# Single-residue changes in a nanobody against a nucleotidyltransferase family protein

The surface covered by this nanobody (VHH) was a hydrophobic patch, formed by a loop and nearby strands and bordered by charged side chains. It belonged to a nucleotidyltransferase family protein from an Ignavibacteria bacterium, and the sequence used may represent one domain. All structures and binding effects were computed rather than measured, and may be mistaken.

Target: MTEELDTLRRVVGKLEEGGFNYMLTGSMAMGFYSIPRMTRHSDIVIVLSDKDIGKFVRLFEEDFFVDEYMVRESWNSKLMFNIFDKKSLFKIDFIIMQNENYEVLKFERKRRFTFEGFEINVISIEDLIVSKLFWARNSESQSS

Starting design: EVQLVESGGGLVQAGGSLRLSCVASGIITRHHLMAWYRQPPGNERDWVATINRDKLTYADSVKGRFTVSRDNAKNTLYLQMNSLEPEDTATYYCWDAYSEIWGQGTLVTVSS

The two are predicted to dock like this:
């Protein structure tokens, strides 16, 4: 098992232990659909309430660099935050799910994979493609 | 952009002390989470110490001997290393979480 997959396995295990609703997205998720990607981080969409931030931090703080202030600030700003595996320094980017109709539908369509001895929730291929198209269009528009 | 330059390494006898510095060329005061790592000869890079705002954490092998601190006015992260042992011999690196960069490292050799 690669360092990236070991980090991802440990993150997923903690999220499921804590009862958090999540799904893997981004370039790492493309690998579960056999689309070759090179990446040094994972993107996870998470359902996170204000009252559960403390629980989230305690689940991760022993093994991961996590900053509770940054998690709370990102939650308030509807942005993303990251954590880093202390052992490997692989980054996990957490995207806080917004309560919007399409976001809810994406979570309803998430798929469950069994991979190298662990189970993981992953964004559907259809929604992954849509998200990649939005990113490509927005990046060209913003950088031009 | 941020660049990190470590200094303060050298040859020291066991039981001695060194202070390592990591000077940032950018704005370090916005970089709340920084860490020291070390790579012993022929081995993997190991975590040593972390500063996260005002919270300091240390690897068990260095607790009570090493102290991490930061001087925001000088844009500098420090590692004070006391009671050095030959097992502390390594190249020491600083790391910044915000920019995700490493310095080039500074070599510490502890002789018996």
């Amino acid at each position: 098992m690669t360092e990236e997959l070991d980090t991802l396995r440990r993150v997923v295990g903690k999220l499921e232990e804590g009862g958090f609703n999540y799904m893997l997205t981004g370039s790492m998720a493309m690998g579960f659909y056999s689309i070759p990607r090179m990446t040094r981080h994972s993107d996870i969409v998470i359902v996170l309430s204000d009252k559960d931030i403390g629980k989230f931090v305690r689940l991760f703080e022993e093994d991961f660099f996590v900053d509770e202030y940054m998690v709370r600030e990102s939650w308030n700003s509807k942005l993303m935050f990251n954590i880093f595996d202390k052992k490997s320094l692989f980054k996990i980017d957490f995207i806080i799910m917004q309560n919007e109709n399409y976001e809810v539908l994406k979570f309803e369509r998430k798929r469950r994979f069994t991979f190298e001895g662990f189970e993981i929730n992953v964004i559907s291929i259809e929604d992954l493609i849509v998200s990649k198209l939005f990113w490509a269009r927005n990046s060209e528009s913003q950088s031009s | 952009e941020v660049q990190l330059v470590e200094s303060g390494g050298g040859l020291v006898q066991a039981g001695g002390s060194l202070r390592l510095s990591c000077v940032a060329s950018g704005i370090i005061t916005r970089h709340h989470l920084m860490a020291w790592y070390r790579q012993p000869p022929g081995n993997e890079r190991d975590w040593v110490a972390t500063i996260n705002r005002d919270k300091l954490t240390y690897a068990d092998s260095v607790k009570g001997r090493f102290t991490v601190s930061r001087d925001n006015a000088k844009n500098t992260l420090y590692l004070q290393m006391n009671s050095l042992e030959p097992e502390d011999t390594a190249t020491y690196y600083c790391w910044d979480a915000y920019s995700e960069i490493w310095g080039q490292g500074t070599l510490v050799t502890v002789s018996s």

Residues were numbered sequentially along each chain, without an antibody numbering scheme. In the starting model, binder residues L33, Y37, W47, T50 and W95 surrounded target F65, while binder W95, A97, E100, Y37 and W102 covered target F84 and L89 between them. Salt bridges joined binder R53, K55 and E100 to target D67, E61 and K91, respectively. Each step made one change to the current lead, initially the starting design.

## 1. E100R

Of the current lead and the E100R variant, the better predicted binder was the lead. In CDR3, E100 had packed against target F84 and K91 and formed a salt bridge with the lysine. The variant could not be placed reliably, plausibly because arginine turned that attraction into repulsion.

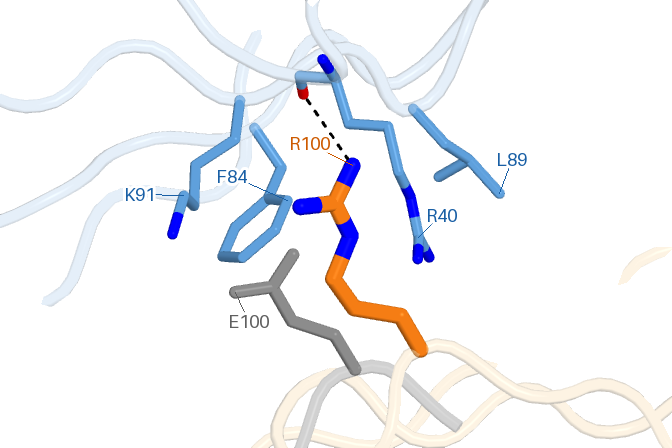
E100R is shown with target R40, F84, L89 and K91, with the old side chain gray, the new one orange and target residues blue. Dashes in these pictures mark polar contacts in a single prediction; the description keeps to bonds found in a majority of the models.

## 2. W95V

For W95V, the computed call was that binding went down. This CDR3 tryptophan had spanned target F65, F84 and L89, and no dependable pose emerged with valine. A short, branched side chain probably lacked the reach to cover that patch.

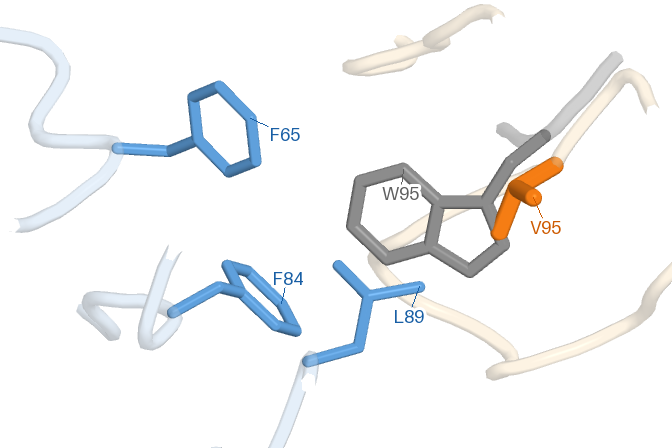
W95V is shown with target F65, F84 and L89.

## 3. R53I

In a word, the prediction for R53I was worse. R53, in CDR2, had formed a salt bridge with target D67 and lain against Y69. Isoleucine offered hydrophobic surface but no charge to pair with the aspartate, which may explain why its binding mode was uncertain.

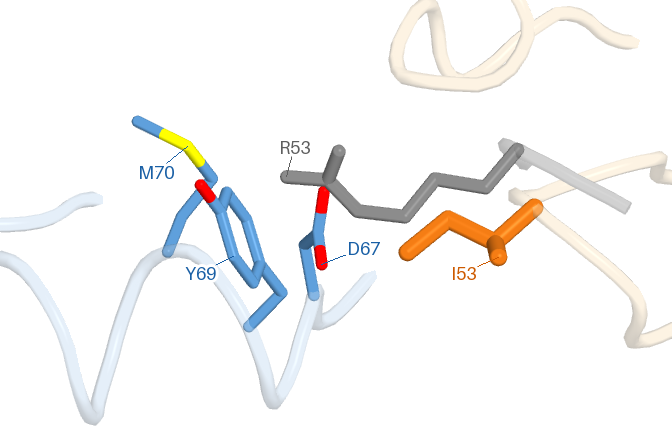
R53I is shown with target D67, Y69 and M70.

## 4. R53K

The R53K variant was expected to bind more weakly than the current lead. Lysine kept the positive charge yet gave no reliable pose. Charge alone therefore seemed insufficient: arginine's longer reach and flat guanidinium group may have let it engage target D67 and Y69 together.

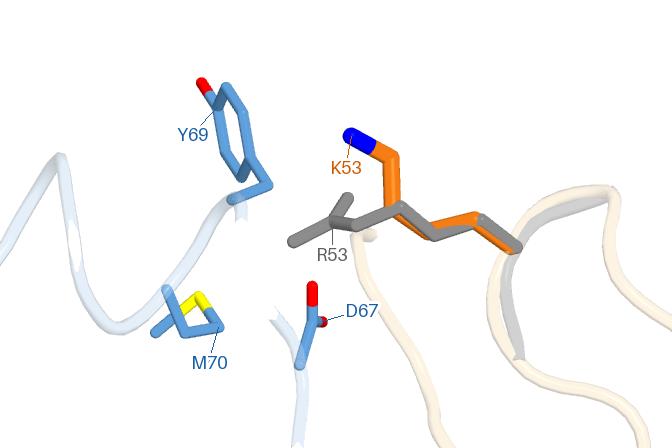
R53K, laid onto the earlier design's pose, is shown with target D67, Y69 and M70.

## 5. R53S

Judged against the current lead, R53S conferred diminished binding in the prediction. Serine had neither the charge to pair with target D67 nor the length of arginine for covering Y69, and the complex was again poorly defined. All three replacements suggested a specific need for arginine, which was retained.

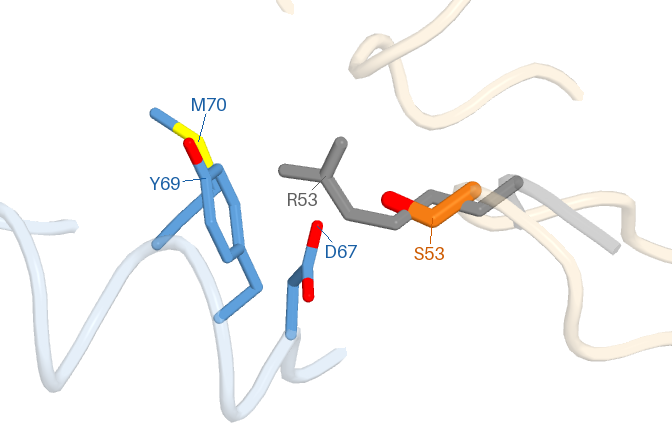
R53S is shown with target D67, Y69 and M70.

## 6. T50V

T50V was expected to lower affinity. T50, in CDR2, had rested against target F65, and the variant had no well-supported pose. Valine is nearly the same shape but lacks the hydroxyl, hinting that polarity mattered here, although the F65 contact alone did not explain the loss.

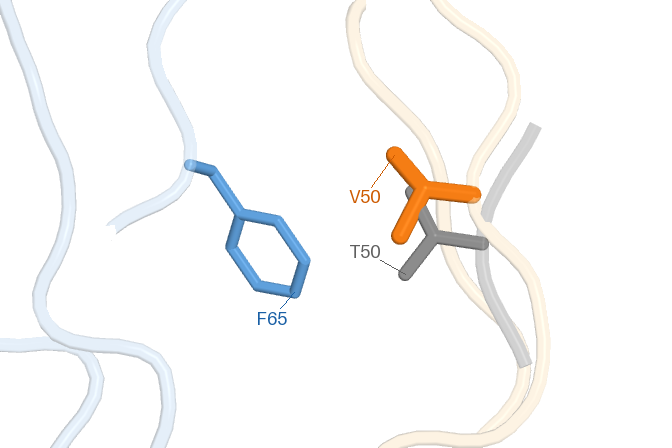
T50V is shown with target F65.

## 7. T29I

Between the current lead and the T29I variant, neither was clearly the better predicted binder. Neither threonine nor isoleucine at this CDR1 position touched the target consistently. Elsewhere, binder L33 gained contact with target V66 while binder A97 lost target F84. The change was not kept.

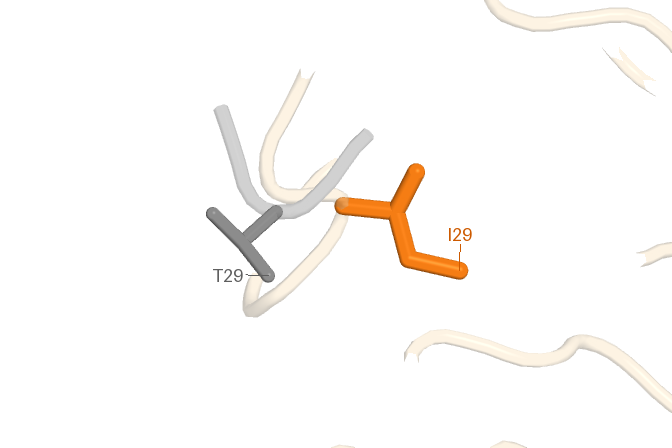
T29I is shown, with no target residue close enough to be drawn.

## 8. E100Y

With E100Y, modelled binding went down. Tyrosine could in principle have packed against target F84, as the glutamate had, but could not form the salt bridge with K91. No convincing placement was found, suggesting that an aromatic ring did not compensate for the charge.

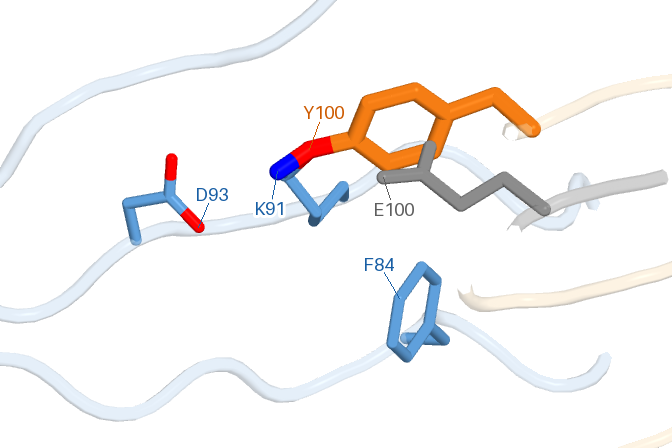
E100Y is shown with target F84, K91 and D93.

## 9. E100H

The prediction for E100H was likewise worse. Histidine, though polar, offered no negative charge to target K91, and the pose remained unresolved. Every replacement at position 100 had removed the carboxylate, making the salt bridge the likeliest reason that glutamate was favored.

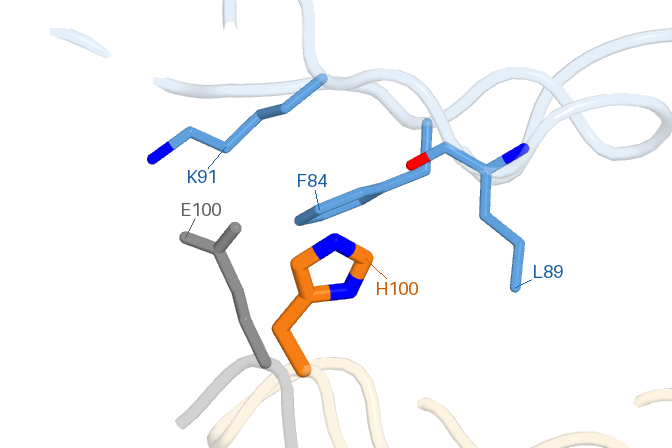
E100H is shown with target F84, L89 and K91.

## 10. A97V

The A97V variant was expected to bind far more strongly than the current lead. In CDR3, alanine had touched only target F84, whereas valine reached both F65 and F84. Binder Y98 also gained packing against target D67 and a hydrogen bond to its backbone, although binder W95 lost target F84 and L89.

Valine's extra methyl groups probably filled space beside the two rings and helped seat the loop. The variant became the current lead.

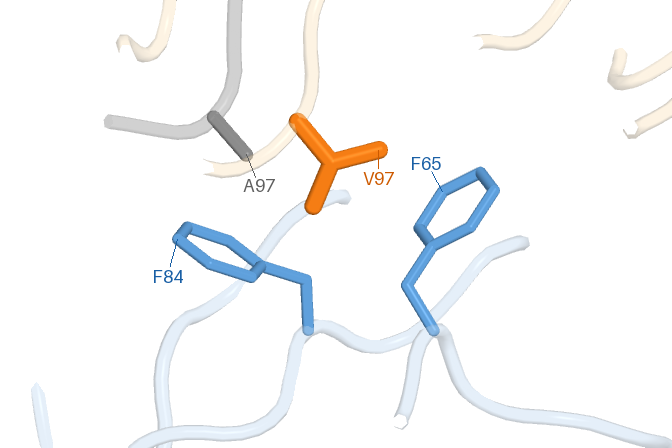
A97V is shown with target F65 and F84.

## 11. W95M

Relative to the new lead, W95M conferred essentially no change in predicted binding. Tryptophan had by then packed only against target F65. Methionine contacted L89 instead, and binder Y37 lost its own contact with L89.

A long, flexible hydrophobic side chain apparently sufficed where valine had not, though V97 was now present and may have eased the demand on this position. W95 was retained.

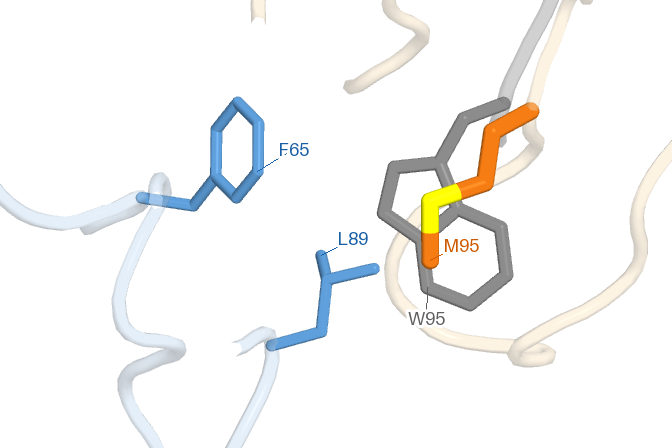
W95M is shown with target F65 and L89.

## 12. V97P

V97P was expected to lower affinity sharply. Proline still touched target F65 but no longer F84. Target D67 also lost its salt bridge with binder R53 and both its packing and hydrogen bond with binder Y98. Proline's constrained backbone may have reshaped CDR3, spreading the disruption beyond one side chain.

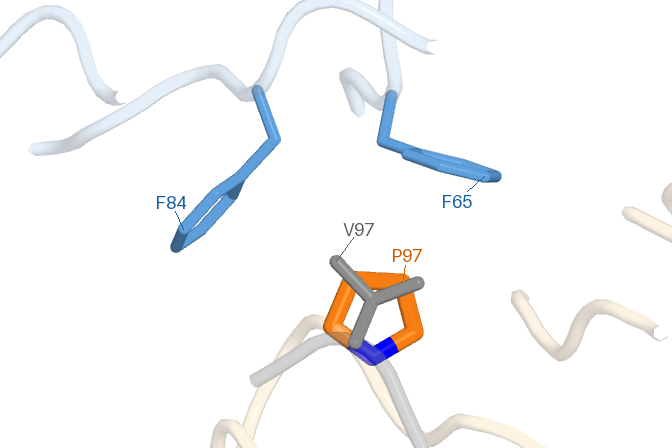
V97P is shown with target F65 and F84.

## 13. A35M

Of the current lead and the A35M variant, the lead was by far the better predicted binder. A35, in CDR1, had lain against target F65, and methionine yielded no credible pose. The larger side chain probably crowded the space that the phenylalanine occupied.

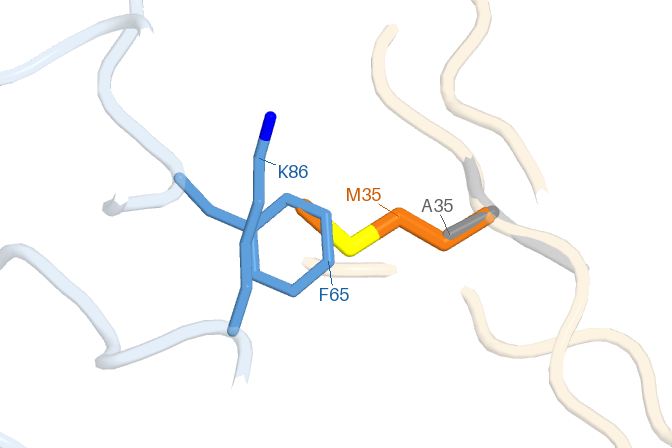
A35M, laid onto the earlier design's pose, is shown with target F65 and K86.

## 14. T57F

For T57F, predicted binding went up. The CDR2 threonine had only grazed target K86, whereas phenylalanine packed against the helical residues E61 and E62. Binder W47 lost contact with target F65. The ring likely extended the interface by covering the nonpolar stems of the glutamates, and the change was carried forward.

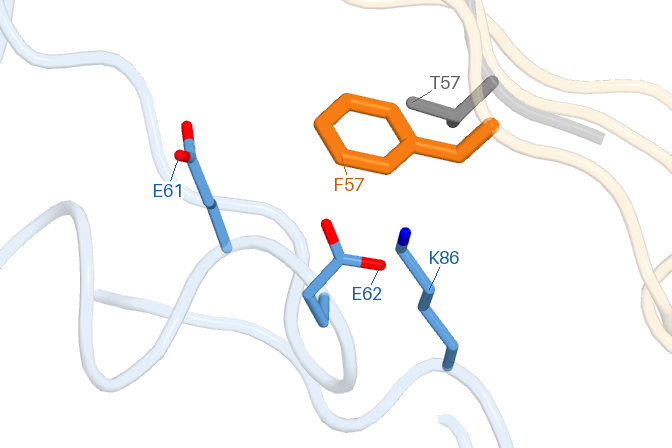
T57F is shown with target E61, E62 and K86.

## 15. Y98F

Y98F came out worse in the prediction. The CDR3 tyrosine had packed against target D67 and M70 and hydrogen-bonded to the D67 backbone. Phenylalanine kept that packing and added V66, N82 and F84, but lost the hydrogen bond. Broader packing apparently did not make up for the polar anchor, and Y98 stayed.

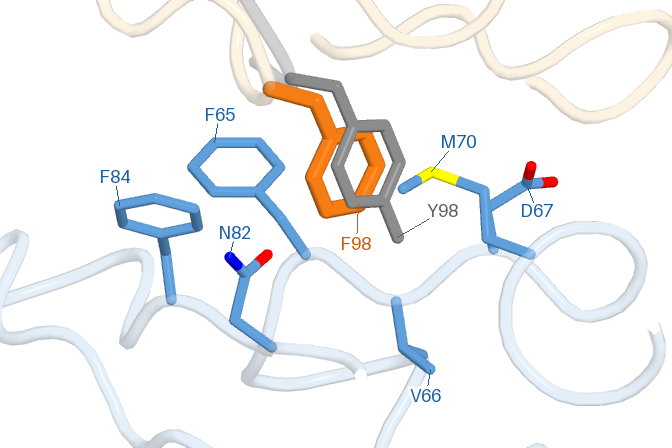
Y98F is shown with target F65, V66, D67, M70, N82 and F84.

## 16. T50D

The T50D variant was expected to bind more strongly than the current lead. Aspartate preserved threonine's packing against target F65 and added a salt bridge with K86. Together with the earlier valine result, this suggested that position 50 suited a small polar residue, particularly one able to pair with the lysine. The change was kept.

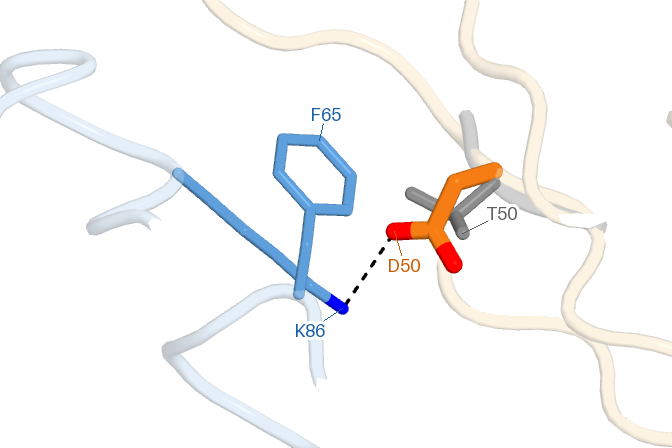
T50D is shown with target F65 and K86.

## The final design

The best design combined A97V, T57F and T50D. It was predicted to bind far better than the starting design, and its interface was modelled with confidence.

Final design: EVQLVESGGGLVQAGGSLRLSCVASGIITRHHLMAWYRQPPGNERDWVADINRDKLFYADSVKGRFTVSRDNAKNTLYLQMNSLEPEDTATYYCWDVYSEIWGQGTLVTVSS

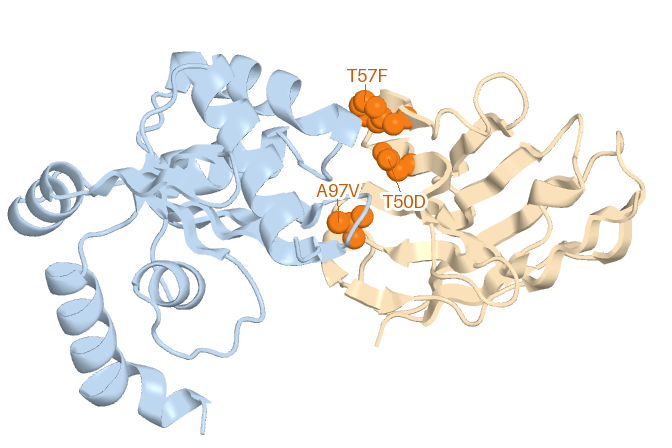
The whole final complex is shown with the target pale blue, the binder pale orange and side chains differing from the start as orange spheres.

## What the predictions favored

Target F65 was the center of the modelled interface, enclosed by binder L33, A35, Y37, D50, W95 and V97, with target F84 and L89 extending the hydrophobic patch. The predictions favored carefully sized side chains here: a small one at binder position 35, valine at 97, and a long hydrophobic one at 95, either tryptophan or methionine.

Around this patch they favored matched charges, with binder R53 facing target D67, E100 facing K91 and D50 facing K86. Tyrosine at 98 supplied hydrogen bonds to the target backbone at D67 and N82, and phenylalanine at 57 covered target E61 and E62. Binder K55 and R30 paired with target E61 and E73, while binder E44 lay near the like-charged target E3, but these positions were not varied.

The predictions argued against bulk at 35, proline at 97, valine at 50 or 95, and loss of the arginine at 53, the negative charge at 100 or the hydroxyl at 98.